# Nanobody changes against a Cylicocyclus nassatus SCP domain-containing protein

Target, an SCP domain-containing protein from Cylicocyclus nassatus, or possibly one domain of it: MLLLLMITVFLHTEEAATATCKLDATVVEAVTKSHNELRANVAKRNLSTAIFGDIPGSKTLFKLRYDCANEGLALATIGNKCKHSSIYMDKVGRGENFITYRLAKKPSLSKQKDLFAFAVEDWTDTVEEPLSSDVVYTDTSMEPFANMIYNKTLNFGCSFLFCNETSKVALACVYDNRPKEGEPLYWADSKNNAGCQKPGPCKKVIKGTDVNCDTTYGLCDQDPATTTTTTPQAADTTVSTDDTDE

Starting binder, a 125-residue nanobody (VHH): QVQLVETGGGLVQAGGSLRLSCAASGRTISDYHIAWFRQAPGTEREFVALINTDGSTNYADSVKGRFVISRDNDKNMAYLQMNSLKSEDTAIYYCGARAGDKDIPLWLLGLLRYWGQGTQVTVSS

In silico complex, binder last:
Amino acid sequence: MLLLLMITVFLHTEEAATATCKLDATVVEAVTKSHNELRANVAKRNLSTAIFGDIPGSKTLFKLRYDCANEGLALATIGNKCKHSSIYMDKVGRGENFITYRLAKKPSLSKQKDLFAFAVEDWTDTVEEPLSSDVVYTDTSMEPFANMIYNKTLNFGCSFLFCNETSKVALACVYDNRPKEGEPLYWADSKNNAGCQKPGPCKKVIKGTDVNCDTTYGLCDQDPATTTTTTPQAADTTVSTDDTDE
Amino acid sequence: QVQLVETGGGLVQAGGSLRLSCAASGRTISDYHIAWFRQAPGTEREFVALINTDGSTNYADSVKGRFVISRDNDKNMAYLQMNSLKSEDTAIYYCGARAGDKDIPLWLLGLLRYWGQGTQVTVSS
């Protein structure tokens, strides 16, 4: 019994780890860029105070990495008629964002990129009330925004479906982690308008030989060339933002 | 949460002119793309004109050269000047808005999130 369970778990994990993306690589690049531009704006304190409140930046927010297993889950949340069919993402601690648009024709690659960019804007626009300066997640109506900027999320994937019968396109993204009500969305640094500038703060959140700061985005990052490590990827909720930059 | 109210509709003879106004409240329109749509009975709502936050404009082919969209951010107003009106222009006219930095592509005008109640324009022959 135990050996059969281990074999089943291995087969599932290996199958998920070897999953290939169905979304075109240029669309993957575009939707990843849209998410990371939003996270850069959070990290650099570059969001509208009228909409979001005077929320602080962060030295410890990571770039999201795209993965094809989450893409497969995103497709599964889209019903065969472009209806949301979320079944258990909250039970497995994953965030999910979903939206539909009316569209008469199947979108070209260029339009797919634009659709994901507008979806990120619309998910961000779920913020109707300013956040408090401690950025504690209390208003679950902004969950789509919270999913995109949550500091414990490191990987995500997206998919779309064009439904000719209903003249709709549905877009969904699935995230490795899910914000918890009553907890901060990220570790704040009110004295910083640049995000990370050095690897030091990033290394206190995720231990690894290739954790660095992407100073263009102001976001922490892991070197993709070393992604074969078995080290856990989740960000810690504990603030490690001492001013001991290296 | 912007609220939009259209005014300036009415009855006009073919060849005449009307100016529609879209008054915004709750937020300043400087951060909003503004568009006019219209709907005749038994038809789908159709695009008329768009003005982006940067002032760039787009028009439906059926109104290009006759209609002019504009905005006055200081007064929190947008306008649709309608000239050389035709009976085919008879419709309820709606203004709509969307916040954001990206210009709205014409193929995805359903992105507008906020709408007014509409104002009737009737063009008599």
């Amino acid at each position: 019994m135990l050996l059969l369970l281990m074999i089943t778990v291995f087969l599932h994990t290996e199958e998920a780890a070897t999953a290939t993306c169905k979304l075109d690589a240029t669309v993957v690049e575009a939707v990843t860029k849209s998410h990371n531009e939003l996270r850069a704006n959070v990290a650099k304190r570059n969001l509208s105070t009228a909409i979001f409140g005077d929320i602080p930046g962060s030295k410890t927010l990571f770039k999201l990495r795209y993965d094809c297993a989450n893409e497969g889950l995103a497709l599964a949340t889209i019903g065969n008629k472009c209806k949301h069919s979320s079944i258990y993402m909250d039970k497995v601690g994953r965030g999910e964002n979903f939206i539909t648009y009316r569209l008469a024709k199947k979108p070209s690659l260029s339009k797919q990129k634009d659709l994901f960019a507008f979806a990120v804007e619309d998910w961000t626009d779920t913020v109707e009330e300013p956040l408090s300066s401690d950025v504690v997640y209390t208003d679950t109506s902004m969950e789509p925004f919270a999913n995109m900027i949550y500091n414990k999320t490191l990987n995500f994937g997206c998919s779309f479906l064009f439904c000719n019968e209903t003249s709709k396109v549905a877009l969904a993204c699935v995230y490795d982690n899910r914000p918890k009500e009553g907890e901060p969305l990220y570790w704040a640094d009110s004295k910083n308008n640049a995000g990370c500038q050095k690897p030091g703060p990033c290394k206190k959140v995720i231990k690894g030989t290739d954790v660095n700061c992407d100073t263009t985005y102001g976001l922490c990052d892991q070197d993709p060339a070393t992604t074969t490590t078995t080290t856990p990827q989740a960000a810690d909720t504990t603030v490690s933002t001492d001013d001991t930059d290296e | 949460q912007v609220q939009l109210v259209e005014t300036g509709g009415g009855l006009v003879q073919a060849g005449g002119s009307l100016r529609l106004s879209c008054a915004a409240s709750g937020r300043t329109i400087s951060d909003y793309h503004i568009a006019w749509f219209r709907q005749a009975p038994g038809t789908e709502r159709e695009f008329v004109a768009l003005i982006n936050t940067d002032g760039s404009t787009n028009y439906a082919d059926s109104v290009k050269g006759r209609f002019v969209i504009s905005r006055d951010n200081d007064k929190n107003m947008a306008y649709l000047q309608m000239n050389s009106l035709k009976s085919e222009d008879t419709a309820i006219y709606y203004c709509g808005a969307r916040a954001g930095d990206k210009d709205i592509p014409l193929w995805l005008l359903g992105l507008l999130r906020y709408w007014g109640q509409g104002t009737q324009v009737t063009v008599s022959s």

The site was largely helical and set a hydrophobic patch (target Y101, L103, L115 and F118) beside acidic side chains (target D114, E121 and D122). The starting binder approached it mainly through CDR3. Binder K102, P105, L108 and L111 gathered around target F118, while binder W107 lay against target L103, K111, D114 and L115. Binder R98 formed salt bridges with target E121 and D122, and binder R113 also paired with D122. In the framework, binder Q1 hydrogen-bonded to target E128.

All structures and outcomes here were computed, not measured in an experiment. Residues were numbered sequentially along each chain, not by an antibody scheme. Each mutant was built on the current lead, the best binder design up to that point, and compared with it.

## 1. R27M/L111V

For the R27M/L111V mutant, predicted binding deteriorated sharply. Binder R27 in CDR1 had only grazed target I51, whereas binder L111 in CDR3 had rested on target Y101 and F118. The mutant could not be placed reliably on the target. A shorter valine may have fallen short of those aromatic rings, though the two changes were not separated. The starting design remained the lead.

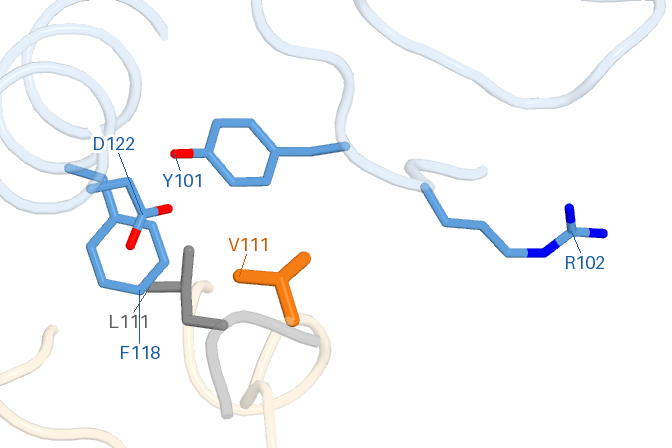
Binder L111V beside target Y101, R102, F118 and D122, with the old side chain gray, the new one orange and the target's residues blue. These views use one predicted model apiece and draw its polar contacts as dashes; the text follows the consensus of the predictions, so the two can differ.

## 2. W107Y

The W107Y mutant was evaluated, and the computed verdict was strongly detrimental. The binder's tryptophan had spanned target L103, K111, D114 and L115, and with tyrosine no dependable binding mode emerged. An aromatic ring alone was apparently not enough, perhaps because only the broader indole covered this surface. The change was dropped.

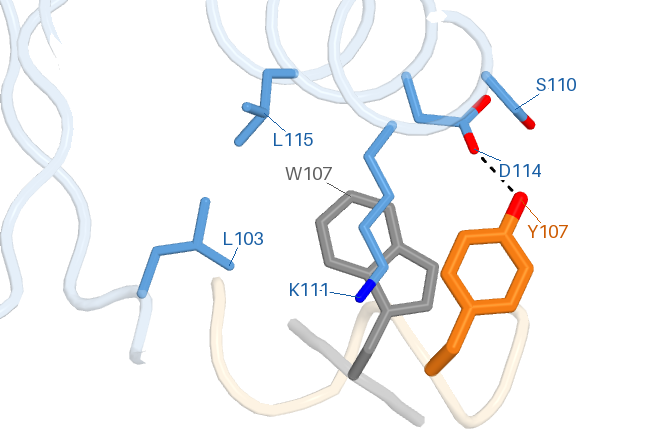
Binder W107Y among target L103, S110, K111, D114 and L115.

## 3. R98D/R113H

R98D/R113H was a large loss for predicted binding. Both CDR3 arginines had paired with target D122, and binder R98 with target E121 as well. The mutant's position on the target was uncertain. Aspartate would bring negative charge to an acidic surface just as a mostly neutral histidine replaced the other cation, which plausibly explained the loss. Neither change was kept.

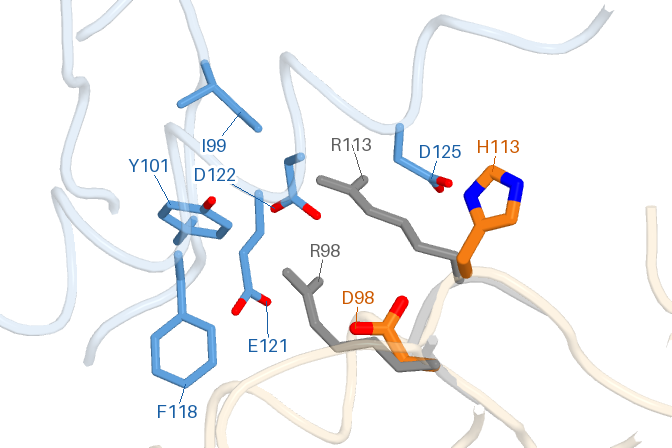
Binder R98D and R113H, laid onto the earlier design's pose, near target F118, E121, D122 and D125.

## 4. G100N/P105L

With G100N/P105L, the binder was predicted to hold the target far less firmly. Binder G100 had brushed target E121, and binder P105 had leaned on target F118. No trustworthy complex was obtained afterwards. Glycine and proline both strongly influence backbone shape, so replacing them may have distorted CDR3. The lead stood.

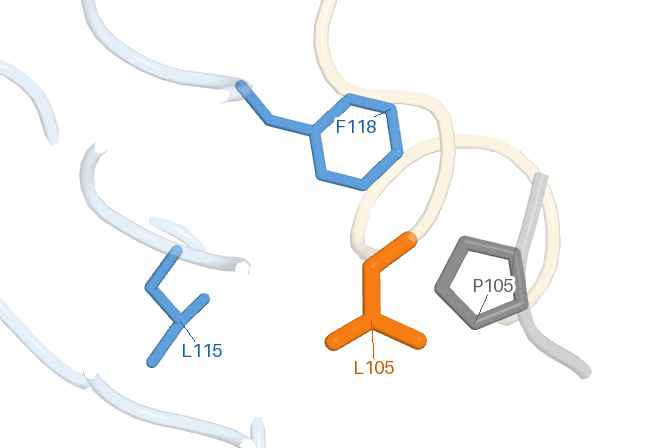
Binder P105L, superimposed on the earlier design's pose, beside target L115 and F118.

## 5. G110P

Relative to the current lead, G110P greatly strengthened the modelled association. This CDR3 position made no lasting target contact as either glycine or proline, but other contacts shifted. Binder R98 settled against target F118, and binder W107 gained a hydrogen bond to target D114. Binder K102 left target A117, F118 and E121 for a salt bridge with target E37.

Proline restricts the backbone, so it may have steadied the loop in a shape suited to the site. This mutant became the lead.

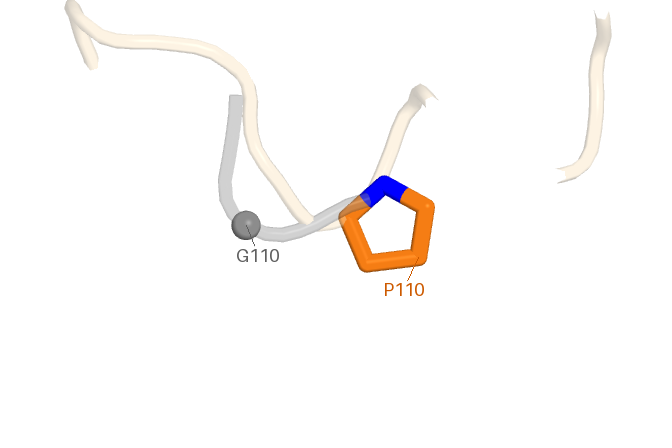
Binder G110P, with no target residue near enough to be drawn.

## 6. R27Y/K102H

Per the model, binding after R27Y/K102H moved steeply downward. In the current lead, binder R27 lay against target I51 and hydrogen-bonded to the backbone of target V127 and E128, while binder K102 paired with target E37. The mutant gave no reliable arrangement. Tyrosine could hardly reproduce arginine's spread of hydrogen-bond donors, and histidine lacked lysine's reach and steady charge, so either might have been responsible. Both were discarded.

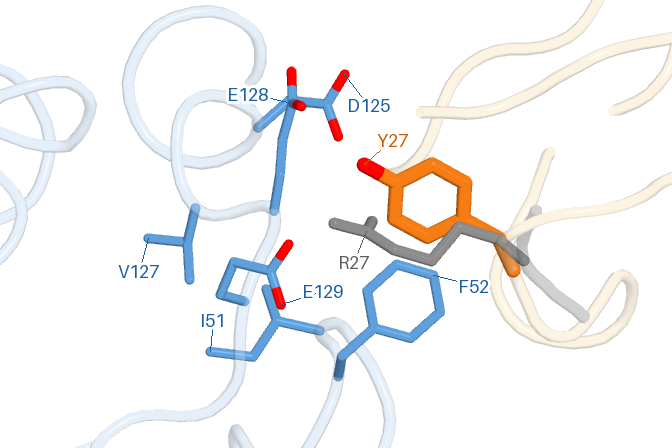
Binder R27Y near target I51, D125, V127 and E128.

## 7. R98H/D101E

For the R98H/D101E mutant, predicted binding improved. Binder H98 still lay against target F118 but exchanged arginine's salt bridges with target E121 and D122 for hydrogen bonds. Binder E101 just reached target S48 and E121, where the aspartate had made no regular contact. Elsewhere, binder Q1 and R27 gained polar contacts with target E128, while binder W107 lost target L103 and binder R113 lost its bonds to target D125.

A compact polar ring seemed to suit the border between the aromatic and acidic patches, though neither change could be credited alone. Both were carried forward.

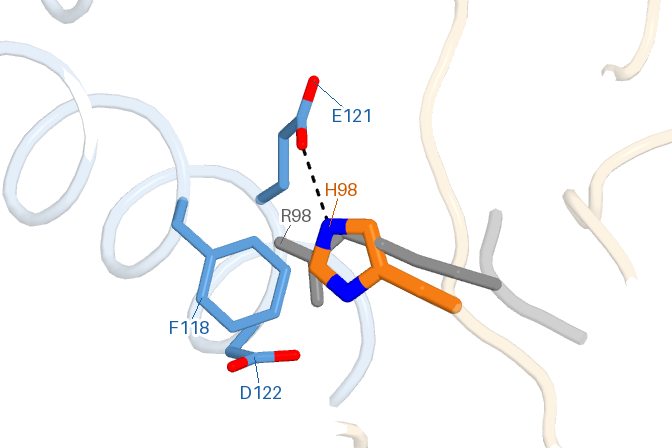
Binder R98H beside target F118, E121 and D122.

## 8. I34V/T53R

The computed verdict on I34V/T53R was beneficial. Neither binder position 34 in CDR1 nor 53 in CDR2 consistently touched the target, before or after, and binder Q1 lost a hydrogen bond to target E128. The contacts did not explain the gain. Altered packing within the nanobody or added positive charge toward an acidic site were only possibilities. The pair joined the lead.

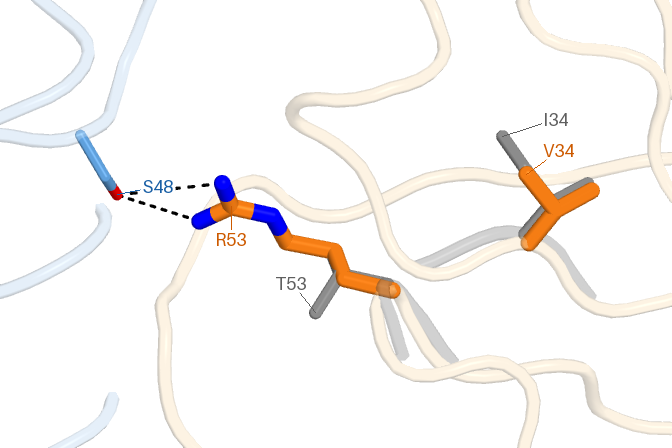
Binder I34V and T53R, shown with target S48.

## 9. G100L/L111Y

G100L/L111Y was a heavy loss for modelled binding. Binder L100 pressed on target F118 and E121, where glycine had only skimmed the latter. Binder Y111 kept leucine's contacts with target Y101 and F118 and added packing and a backbone hydrogen bond at target R102.

Other hydrogen bonds appeared too, but binder R27 and Y32 both lost their bonds to target D125, and R27 its bond to target V127. The extra bulk in CDR3 may have won local contacts at the expense of CDR1. The mutant was set aside.

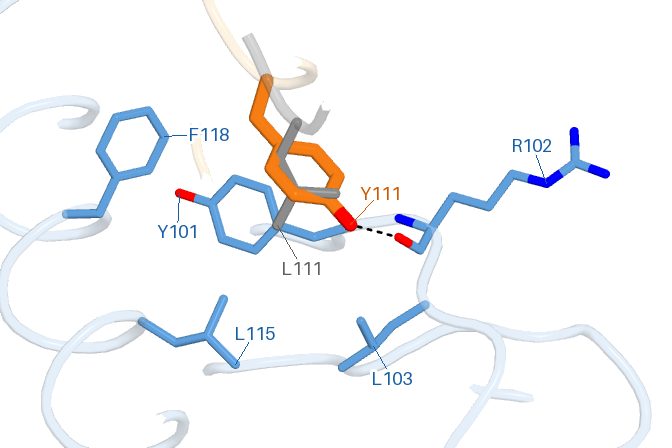
Binder L111Y among target Y101, R102, L103, L115 and F118.

## 10. D31T/H98G

With D31T/H98G, the binder was expected to hold the target about as firmly as before. Binder T31 in CDR1, like the aspartate, only grazed target S48 and I51. Binder G98 gave up all of histidine's steady contacts, and binder K102 lost its salt bridge to target E37. New packing of binder A99 on target E121 and binder E101 on target A117 may have compensated. The histidine appeared dispensable in this setting, but the lead was retained.

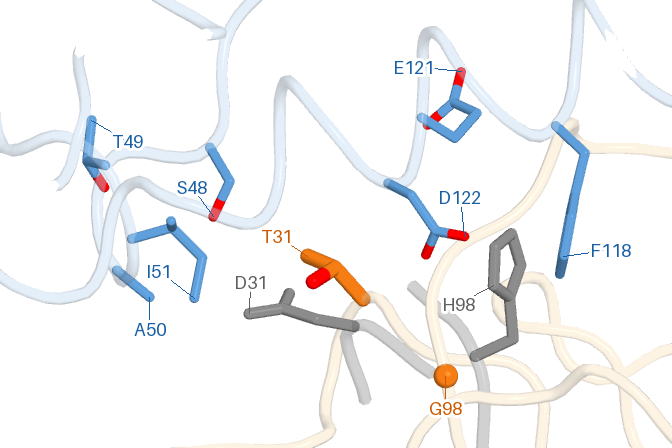
Binder D31T and H98G with target S48, I51, F118, E121 and D122.

## 11. K102R

Relative to the current lead, K102R did not appreciably alter the predicted association. The binder's lysine had paired with target E37, whereas arginine only brushed target A117 and E121. That salt bridge therefore seemed to contribute little, at least with the positive charge preserved. Lysine stayed.

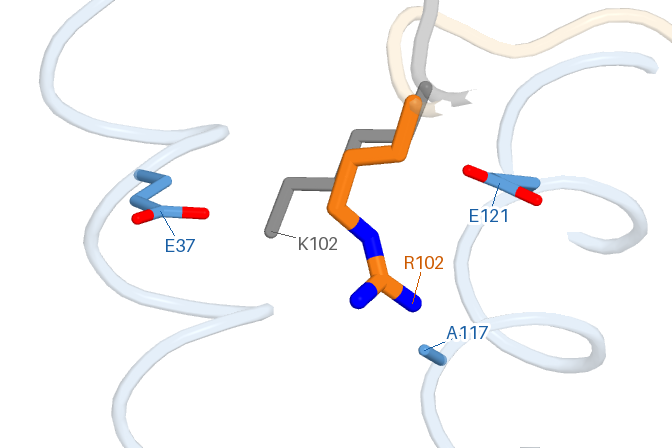
Binder K102R near target E37, A117 and E121.

## 12. E101A/L111Y

Per the model, binding after E101A/L111Y moved downward. Binder E101 had lightly touched target N41, N46 and E121, and alanine reached only the last. Binder Y111 again added packing and a backbone hydrogen bond at target R102. Binder R113 gained hydrogen bonds to the target backbone, but binder Y32 and A99 lost contacts with target D125, and binder H98 lost its bond to target D122.

Both mutants carrying binder Y111 thus lost the same Y32 hydrogen bond, hinting that the larger ring shifted how the binder sat. Neither change was adopted.

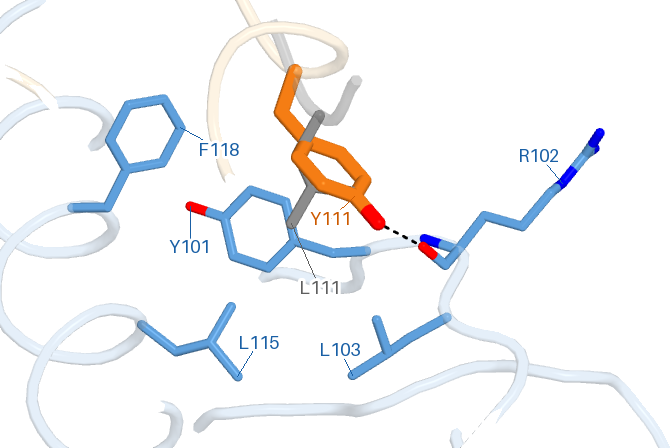
Binder L111Y beside target Y101, R102, L103, L115 and F118.

## 13. D31G/R53F

For the D31G/R53F mutant, computed binding deteriorated. Binder G31 lost aspartate's faint contacts with target S48, A50 and I51, and binder position 53 still made no sustained contact. Binder H98 lost its hydrogen bond to target E121, although binder Q1 and R113 gained contacts. These mixed shifts offered no clear explanation. A looser CDR1 or the removal of arginine's charge might have contributed, and the lead was unchanged.

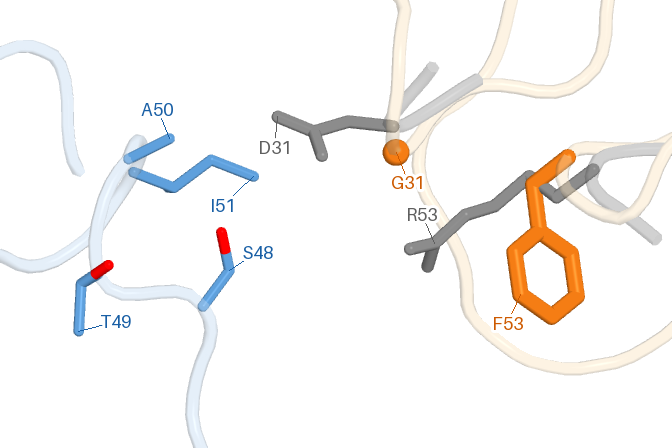
Binder D31G and R53F with target S48, T49, A50 and I51.

## 14. P105T/L111W

The P105T/L111W mutant was assessed, and the predicted effect was severely detrimental. In the current lead, binder P105 rested on target D114, and binder L111 on target Y101 and F118. The mutant could not be positioned with confidence. Threonine may have relaxed the loop, or tryptophan may have fitted poorly in a space suited to leucine. Both were dropped.

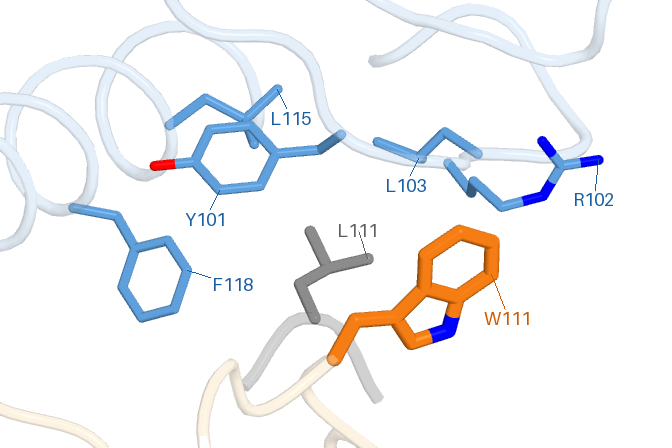
Binder L111W, laid onto the earlier design's pose, among target Y101, R102, L103, L115 and F118.

## 15. I104L

I104L was essentially binding-neutral in the prediction. This binder CDR3 residue lay against target F118 in both forms, and binder Q1 regained a hydrogen bond to target E128. The two equally sized aliphatic side chains seemed to serve the aromatic ring similarly. Isoleucine was kept.

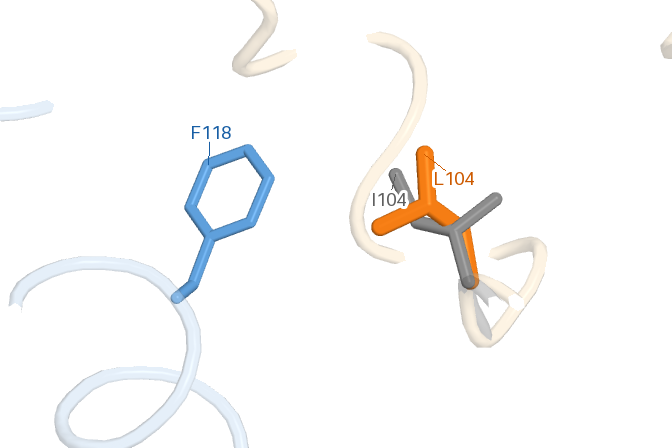
Binder I104L beside target F118.

## 16. H98R/K102G

With H98R/K102G, the modelled binder held the target much less firmly. Binder R98 restored the salt bridges to target E121 and D122, while binder G102 had nothing to replace lysine's link to target E37. Binder Q1 and R113 gained contacts, but binder Y32 and A99 lost theirs with target D125, and binder I104 came off target F118.

Mutants 10 and 11 had lost the E37 salt bridge without evident cost, so that loss alone was an unlikely cause. A flexible glycine, the longer arginine or both may have rearranged CDR3. The lead stood.

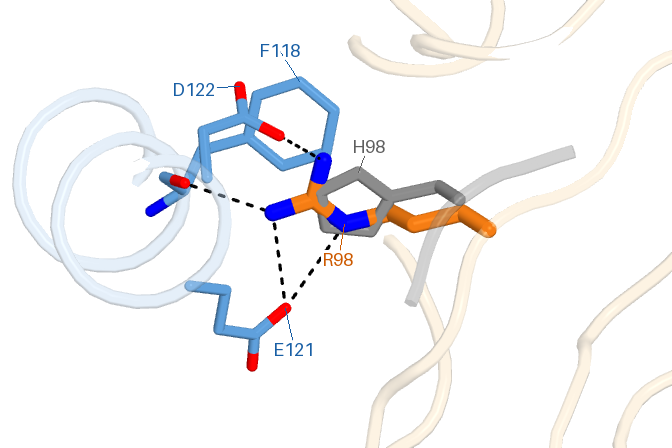
Binder H98R beside target F118, E121 and D122.

## 17. A99G

Relative to the current lead, A99G left the computed association about the same. Binder A99 in CDR3 had rested on target D125, whereas glycine only skimmed target E121 and D125. Binder I104 and L111 also lost their packing on target F118. The contacts did not explain why these losses were tolerated, and the change was not carried forward.

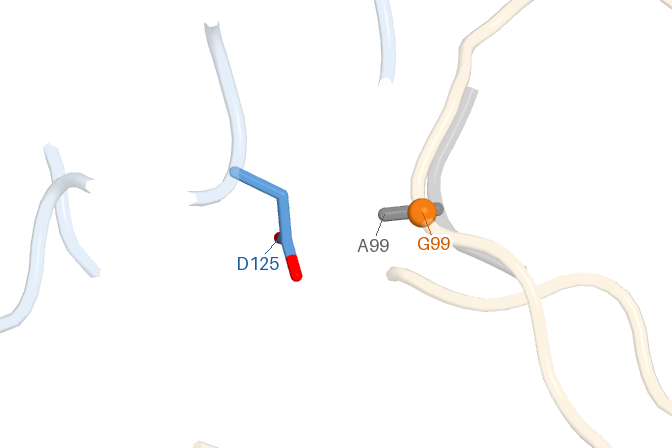
Binder A99G next to target D125.

## The best design

Mutant 8 was the best overall, carrying I34V/T53R/R98H/D101E/G110P. It was predicted to bind far better than the starting design, and its interface was modelled with confidence.

Final sequence: QVQLVETGGGLVQAGGSLRLSCAASGRTISDYHVAWFRQAPGTEREFVALINRDGSTNYADSVKGRFVISRDNDKNMAYLQMNSLKSEDTAIYYCGAHAGEKDIPLWLLPLLRYWGQGTQVTVSS

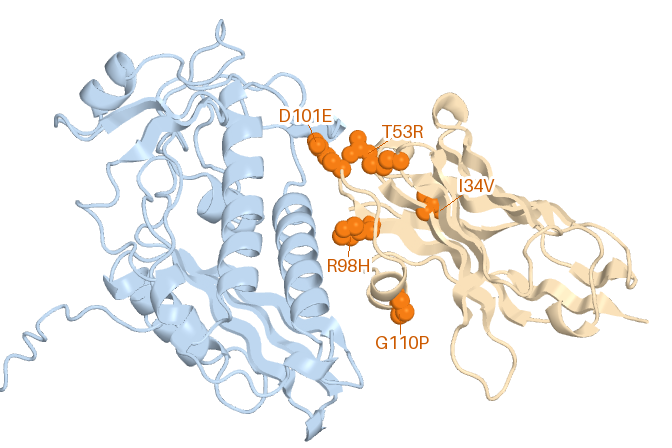
The whole final complex, with the target pale blue, the binder pale orange and the side chains that differ from the start as orange spheres.

## What this target wants from a binder

The predictions favored a hydrophobic CDR3 face around target F118, formed by binder I104, L108, L111 and L112, with binder W107 covering target K111, D114 and L115. Position 107 strongly preferred tryptophan to tyrosine, while 104 accepted isoleucine or leucine. Leucine was the safest choice at 111, since mutants with valine, tyrosine or tryptophan there all fared worse, although each carried a second change.

Along the acidic stretch, the favored design offered cations and hydrogen-bond donors: binder R27 and Y32 for target D125, binder R113 for target D122, and binder H98 for target E121 and D122. Not every such contact seemed necessary, since glycine at binder 98 was tolerated alongside D31T, as was arginine at binder 102.

The clearest single gain came from proline at binder 110, which had no steady target contact, suggesting that loop shape mattered. Evidence from paired changes argued against replacing binder G100 or P105, putting an acid at binder 98, or giving up the long basic side chains at binder 27, 102 and 113. The predictions also disfavored mutants that added local contacts while losing the hydrogen bond from binder Y32 to target D125.